The target is the endoribonuclease YbeY from a gammaproteobacterium. Its binding site spans a helical stretch and the neighbouring strands and loops.

Target sequence: MALDPKTEVEPDSYTPHPNNEVWVEFGALTENLDAQQVTAWVEAARASRTGTVCVRFVGEEEGRSLNSRFRKIFDATNVLAFPAHEKGILGDIAICIPTAAQEALNQGKSLTSHLAHLVVHGTLHLCGYDHNMVEEAEKMEAREAQVLRTFGFDDPYNQNG

Starting 63-residue minibinder: SIEEILEEAIDGAEELIEALEEAIEEADEEDKEELYRLEYKAQRALMQLLRAYPAYKAAKENQ

Folding the sequences together gives this model.
């Protein structure tokens, strides 16, 4: 019988699990959305990648301020992602609830399914996925659909739009 | 006023981010990773200030 190698020592007594924490902040509220749901979406999207993620849902005024000050360097989706470039931290995601609600309405989708897509999309950006090249976009979109399917959501890139 | 101080802090954080972006464009690849880390910290600070300002205004109006 072989002994297992020693496992790592736990961190300091008050330090949270530094590699996996998902922090969800509600600067705007909406029906049927809670931190446990959002955490599950982030965890599924990042899979084996480690690093903390902070997801913040914002209202119209804060959302407009973020958009106007942080040039929209990302794709056309209305989610801002801020990669940390630091061990133990993946980064931050900001999602404007009123904007997402209008997008969901325009697309004939439930707000919940649209928010799940935005959270997954932003998380994949923090993990290094990119939408600039056709091949990379296809890989990212396939991953998004795969993750969303595990929660029972339709493929957001399907013909039904 | 506290409002003016917060607005000055917001402007300062934005100027810092712009300066870091310029530095990143001119940096050698080996230096870019550290500059990206600094930019993220500045971006995070700006996000916190933008959050604090609306919350401060809302709390003030309700008191």
């Amino acid at each position: 019988m072989a002994l297992d190698p020693k496992t790592e020592v736990e961190p300091d007594s008050y330090t949270p699990h530094p590699n996996n924490e998902v922090w969800v902040e509600f600067g705007a509220l909406t029906e049927n959305l809670d931190a446990q749901q959002v955490t599950a979406w982030v965890e599924a999207a990042r899979a084996s990648r480690t690093g903390t993620v902070c997801v913040r849902f914002v209202g119209e005024e804060e959302g407009r301020s973020l958009n106007s000050r942080f040039r929209k360097i990302f794709d056309a989706t209305n989610v801002l992602a801020f990669p940390a470039h630091e061990k133990g931290i993946l980064g931050d995601i900001a999602i404007c609830i009123p904007t997402a609600a209008q997008e969901a309405l325009n697309q004939g989708k439930s707000l919940t399914s649209h928010l799940a897509h935005l959270v997954v999309h932003g998380t994949l950006h923090l993990c290094g996925y990119d939408h600039n090249m056709v091949e990379e976009a296809e890989k990212m979109e396939a991953r998004e659909a795969q993750v969303l399917r595990t929660f029972g959501f339709d493929d957001p890139y399907n013909q039904n739009g | 006023s506290i409002e003016e101080i917060l607005e000055e802090a917001i402007d300062g954080a934005e100027e810092l981010i712009e300066a870091l972006e310029e530095a990143i464009e001119e940096a050698d690849e080996e230096d870019k990773e550290e500059l990206y880390r600094l930019e993220y910290k500045a971006q995070r600070a700006l996000m916190q200030l933008l959050r604090a300002y609306p919350a401060y205004k809302a709390a003030k109006e309700n008191q």

The binder meets the site mainly through helix 2, while helix 1 reaches target R69. All structures and binding outcomes are computed predictions, with no measurements behind them. Each variant is built from and compared with the reference, the best design so far.

## Variant 1: Y40M, R51K

Versus the reference, the Y40M/R51K variant is predicted to be a far weaker binder. On binder helix 2, Y40 lies against target F82, P83, A84, I89 and G91 and hydrogen-bonds to D92, while binder R51 forms a salt bridge with target E25. Lysine keeps the charge, but methionine has neither ring nor hydroxyl, making Y40M the likelier cause. The variant cannot be placed reliably on the target.

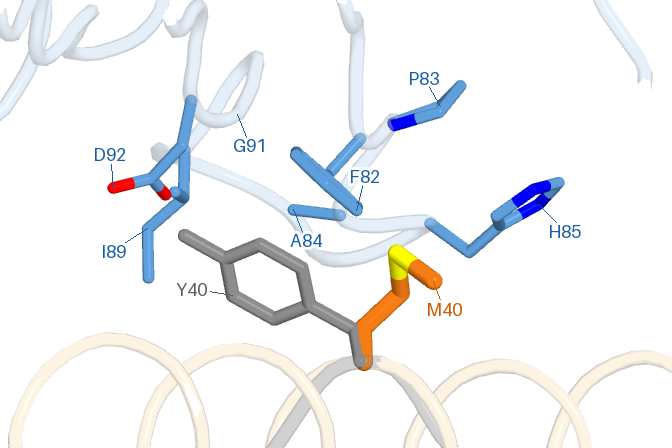
Y40M is overlaid on the reference pose, with the old side chain gray, the new one orange and target residues, including F82, I89 and D92, blue. Here and below, any dashes link polar atoms that lie close in one sampled model; the text follows the consensus of the predictions, so the two can differ.

## Variant 2: E33A, L50Y

For E33A with L50Y, predicted affinity declines steeply. Both sit on binder helix 2, where E33 hydrogen-bonds to target H85 and L50 nestles among target S65, L66 and R69. Alanine cannot make that bond, and tyrosine may be too bulky for the leucine's space, but no dependable complex emerges to distinguish these explanations.

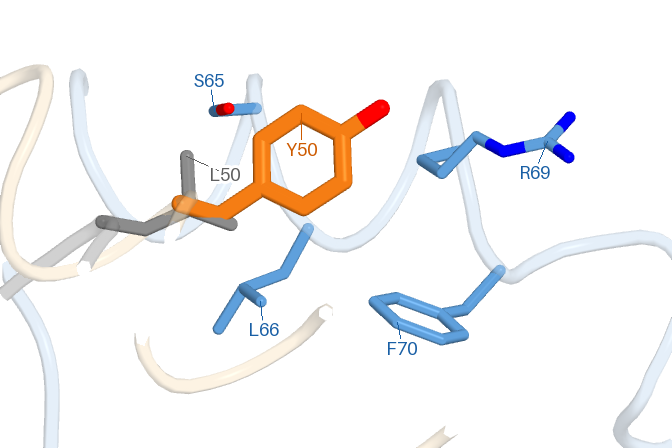
L50Y is shown with target S65, L66, R69 and F70.

## Variant 3: Y40L, L50M

With Y40L and L50M, binding is expected to fall far below that of the reference. Both new side chains are hydrophobic, yet the binding mode becomes uncertain. Leucine cannot reproduce the tyrosine's hydrogen bond to target D92, and flexible methionine may fit less snugly against target L66, so hydrophobicity alone seems insufficient.

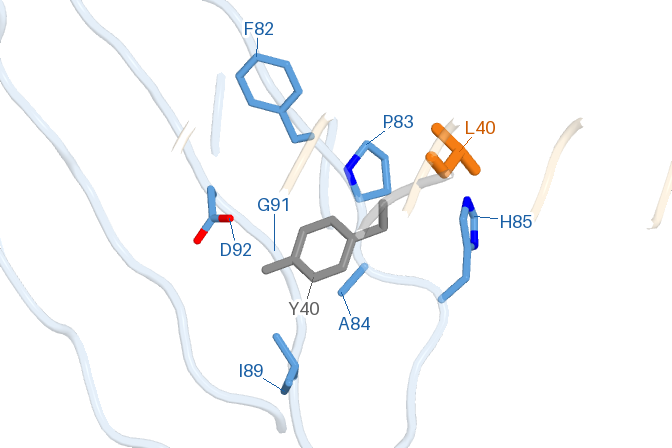
Y40L is shown among target F82, P83, I89 and D92.

## Variant 4: R37T, R44N

The prediction flags R37T with R44N as a large drop in affinity. In the reference, binder R37 hydrogen-bonds to the backbone of target H85, and binder R44 forms a salt bridge with target D92. The short, neutral replacements probably cannot span these gaps, although their placement is unresolved.

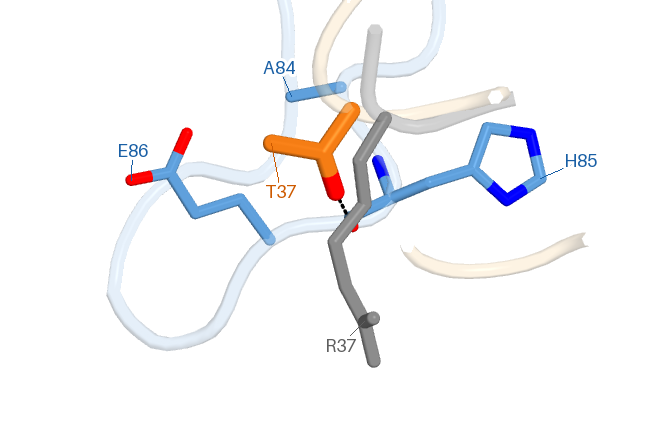
R37T is shown beside target A84, H85 and E86.

## Variant 5: E14Y, Q43L

The computed call for E14Y with Q43L is that binding is down. E14, on binder helix 1, pairs with the charge of target R69, while Q43, on helix 2, rests against target F70 and F82. Tyrosine adds bulk and removes a charge, and leucine replaces a polar amide with a branched hydrocarbon. Without a trustworthy pose, neither change can be singled out.

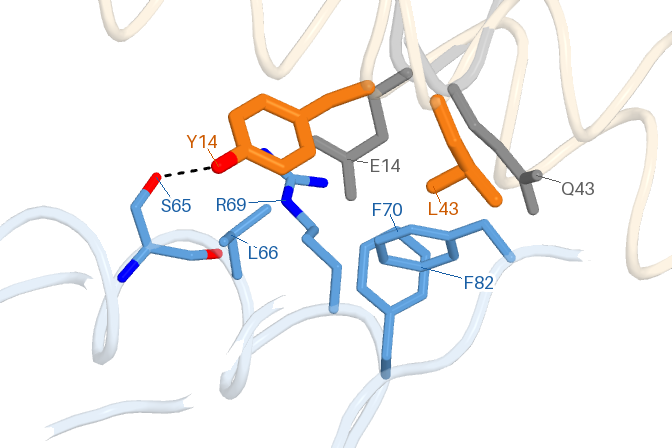
E14Y and Q43L are shown near target R69, F70 and F82.

## Variant 6: E14V, Y36K

The modelled interaction of the E14V/Y36K variant gains strength over the reference. Binder V14 gives up the salt bridge and only grazes target R69. Binder K36 lies against target H85 as the tyrosine did, while binder E33 loses its packing there. These contacts do not explain the gain, but they suggest that the salt bridge at position 14 is dispensable. Both changes are carried forward.

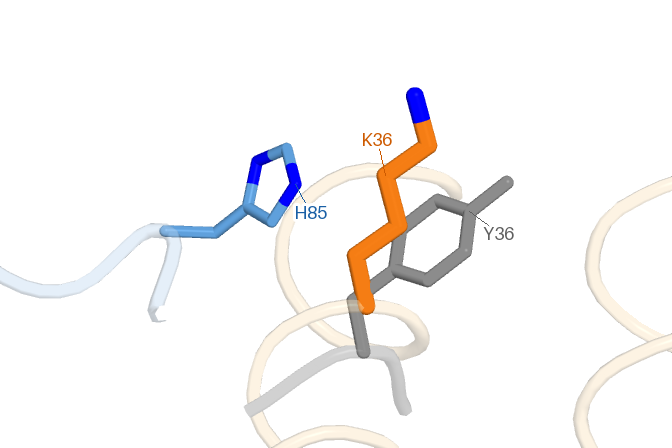
Y36K is shown next to target H85.

## Variant 7: L46N, L50E

Against the new reference, L46N with L50E is predicted to give a much weaker binder. Binder L46 covers target R69 and F70, and binder L50 covers target S65, L66 and R69. Burying an amide and a carboxylate on this partly hydrophobic surface would mean stripping them of water, which may be why no convincing complex forms.

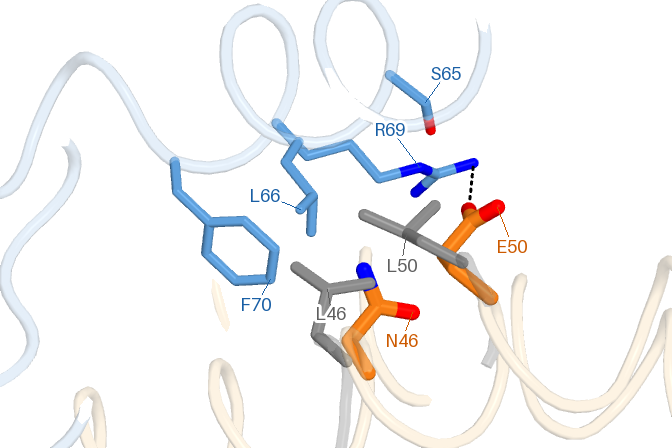
L46N and L50E are shown with target S65, L66, R69 and F70.

## Variant 8: I10E, Y40W

For I10E with Y40W, computed affinity falls sharply. I10, on binder helix 1, only brushes target R69, whereas binder Y40 is closely surrounded by target residues. Tryptophan is aromatic but larger, and lacks the hydroxyl that bonds to target D92. A poor fit is plausible, though the pose is uncertain and the new glutamate could also unsettle the binder.

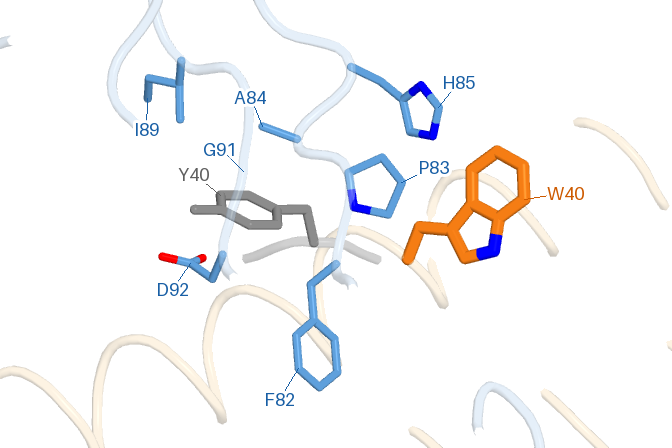
Y40W is shown among target F82, A84, I89 and D92.

## Variant 9: I10L, R51K

With I10L and R51K, binding is expected to stay about level. Binder L10 remains at the fringe of target R69. Binder K51 retains the salt bridge to target E25 and the contact with like-charged target R56, losing only its packing against E62. This tolerance points further to Y40M as the problem in variant 1. Neither change is kept.

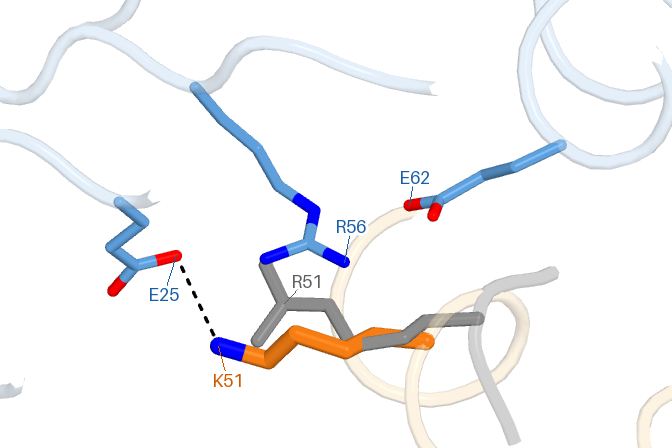
R51K is shown with target E25, R56 and E62.

## Variant 10: R44T, R51G

R44T with R51G registers as a large loss of predicted affinity. The changes remove the binder charges that pair with target D92 and E25, respectively, and glycine may also loosen helix 2. No reliable bound arrangement is found, as in variant 4, which also replaces R44.

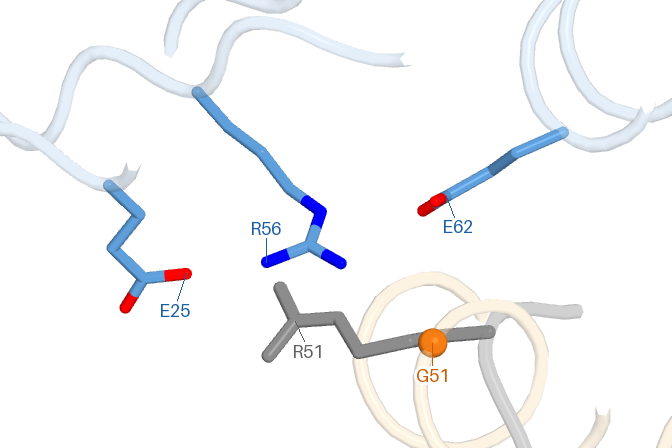
R51G is shown near target E25, R56 and E62.

## Variant 11: L38Q, P54V

For L38Q with P54V, the prediction is that binding is up. Binder position 38 has no lasting target contact before or after. At binder position 54, proline touches target E61, and valine reaches both E61 and E62. Removing a proline may also regularize helix 2 by restoring a backbone hydrogen bond, although the two changes are not tested separately. Both enter the reference.

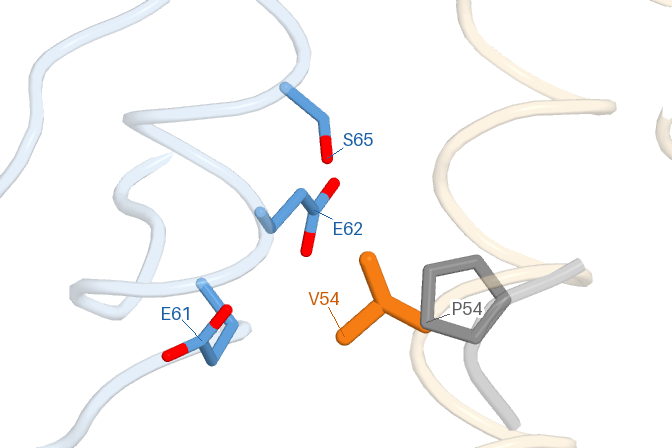
P54V is shown beside target E61, E62 and S65.

## Variant 12: E33Q, R37S

The modelled interaction of the E33Q/R37S variant roughly keeps the strength of the reference. Binder Q33 still hydrogen-bonds to target H85, through that residue's backbone. Binder S37 trades the arginine's backbone bond to H85 and its packing against this loop for a hydrogen bond to target E86. The loop apparently accepts alternative polar partners. The reference is unchanged.

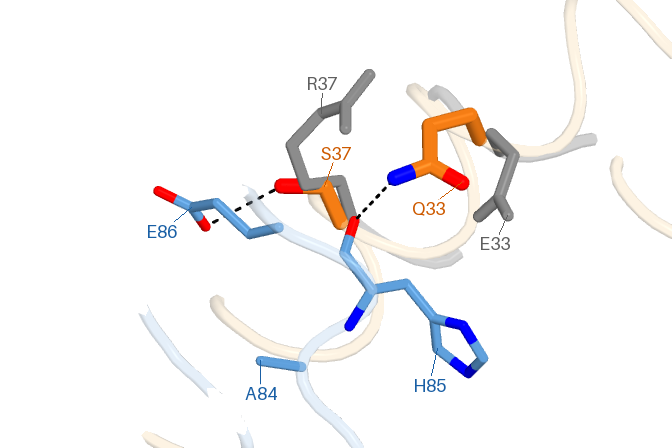
E33Q and R37S are shown with target A84, H85 and E86.

## Variant 13: Y40I, L50F

Compared with the reference, Y40I with L50F is predicted to bind far more weakly. Isoleucine offers neither a flat ring to target F82 nor a hydroxyl to target D92, and phenylalanine adds bulk beside target L66 and R69. Either could account for the loss, and the variant's own contacts cannot be assigned.

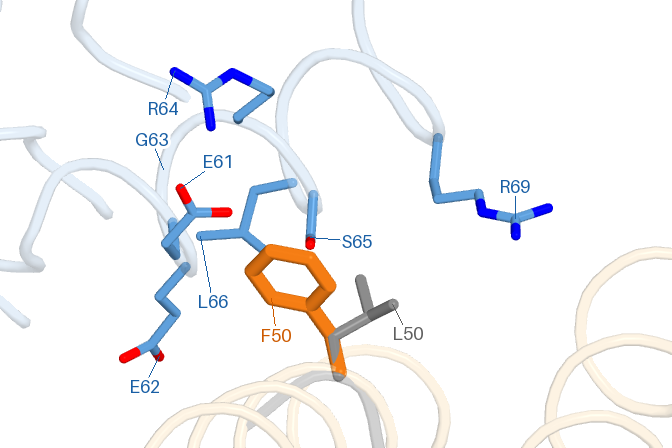
L50F is overlaid on the reference pose near target E62, S65, L66 and R69.

## Variant 14: R37K, R44A

For R37K with R44A, expected affinity declines greatly, and the complex is poorly defined. Lysine preserves the positive charge near target H85 and E86, but alanine cannot form the salt bridge to target D92. Since binder position 37 accepts serine in variant 12, losing R44 is the more probable cause.

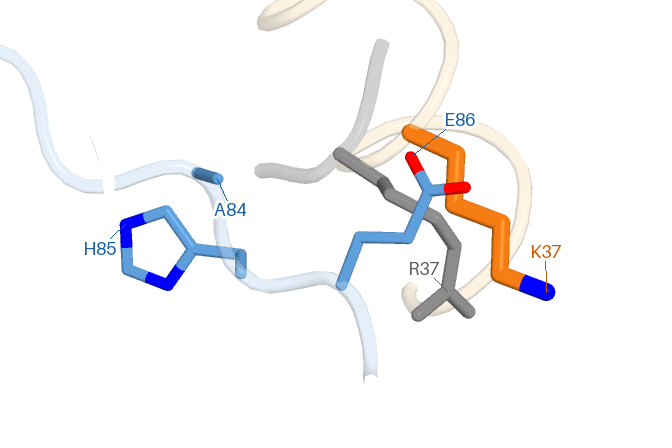
R37K is shown beside target A84, H85 and E86.

## Variant 15: L46I, M47V

With L46I and M47V, binding is expected to decrease greatly. Binder I46 still touches target F70. Binder M47, however, reaches target L66, F70, F82 and D92, of which valine retains only F82. New salt bridges, from binder D11 to target R69 and binder K57 to target E61, evidently do not compensate. Lost reach may explain the result, and both β-branched replacements also suit a helix less well.

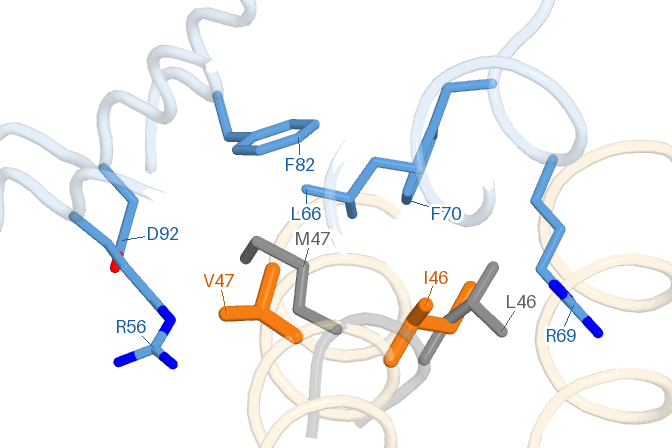
L46I and M47V are shown with target L66, F70, F82 and D92.

## Variant 16: R51L, A58K

The prediction marks R51L with A58K as a rise in affinity. Binder R51 has salt bridges to target E25 and E62 but sits close to the target's positive R56. Leucine sheds both the bridges and that repulsion, settling against target E62 and L66. Farther along helix 2, where alanine has no steady contact, binder K58 touches target E61 and pairs with E62. Either change may contribute, despite lost contacts from binder M47 to target F82 and binder L50 to target S65. Both are kept.

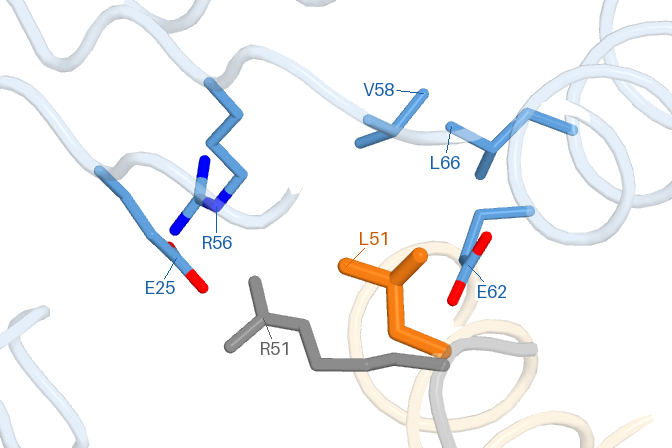
R51L is shown among target E25, R56, E62 and L66.

## Variant 17: V14S, Y53H

The computed verdict on V14S with Y53H is that binding is up. Binder V14, which in the current reference leans on target R69, becomes a serine that hydrogen-bonds to it, and binder I10 now packs against the same arginine. Binder position 53 has no steady target contact in either form. The new bond is a plausible source of the gain, though histidine could act indirectly. Both changes are carried forward.

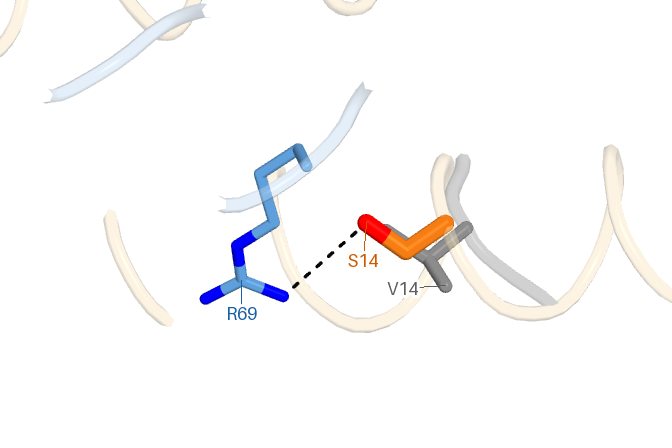
V14S is shown next to target R69.

## Variant 18: D11S, L50F

The modelled interaction of the D11S/L50F variant loses much strength against the reference. On binder helix 1, serine forfeits the D11 salt bridge to target R69. Binder F50 keeps the leucine's contacts and adds target S65, but binder I10 loses target R69 and binder M47 loses target F70. The larger ring may displace neighbouring contacts, although its effect cannot be separated from the lost charge.

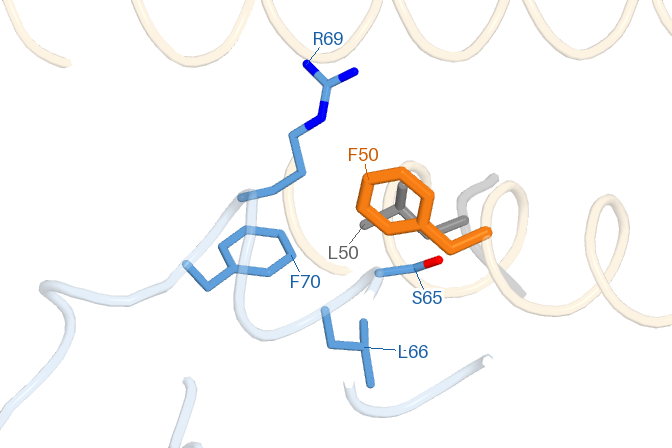
L50F is shown with target S65, L66, R69 and F70.

## Final design

The best design is variant 17, predicted to bind far better than the start. It carries E14S, Y36K, L38Q, R51L, Y53H, P54V and A58K.

Final sequence: SIEEILEEAIDGASELIEALEEAIEEADEEDKEELKRQEYKAQRALMQLLLAHVAYKKAKENQ

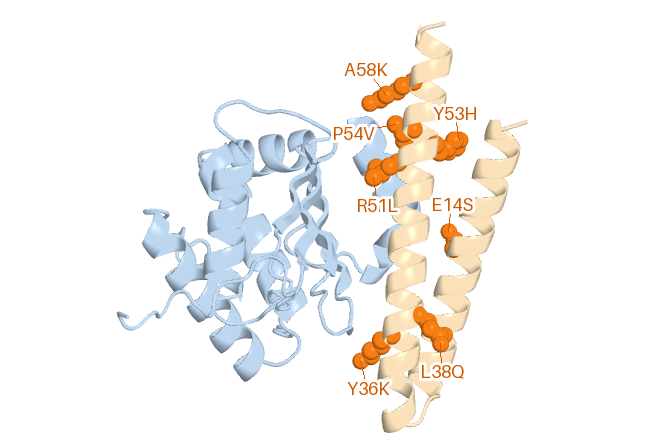
The final complex is shown with the target pale blue, the binder pale orange and side chains that differ from the start as orange spheres.

Because every variant pairs two changes, preferences at single positions are inferences. The predictions favor a helix 2 core with tyrosine at binder position 40, lying against target F82 and bonding to D92, and arginine at 44, pairing with that same aspartate. Leucines at binder positions 46 and 50 and a long methionine at 47 cover the surface around target L66 and F70.

Around this core, they favor binder D11 and S14 as polar partners for target R69, aliphatic residues at binder positions 51 and 54, and lysine at 58 facing target E61 and E62. Binder positions 33, 36 and 37, near target H85, accept some polar alternatives. The changes to avoid are replacing binder Y40, shortening and neutralizing R44, putting β-branched residues at 46 and 47 together, and exchanging L50 for an aromatic, charged or more flexible side chain.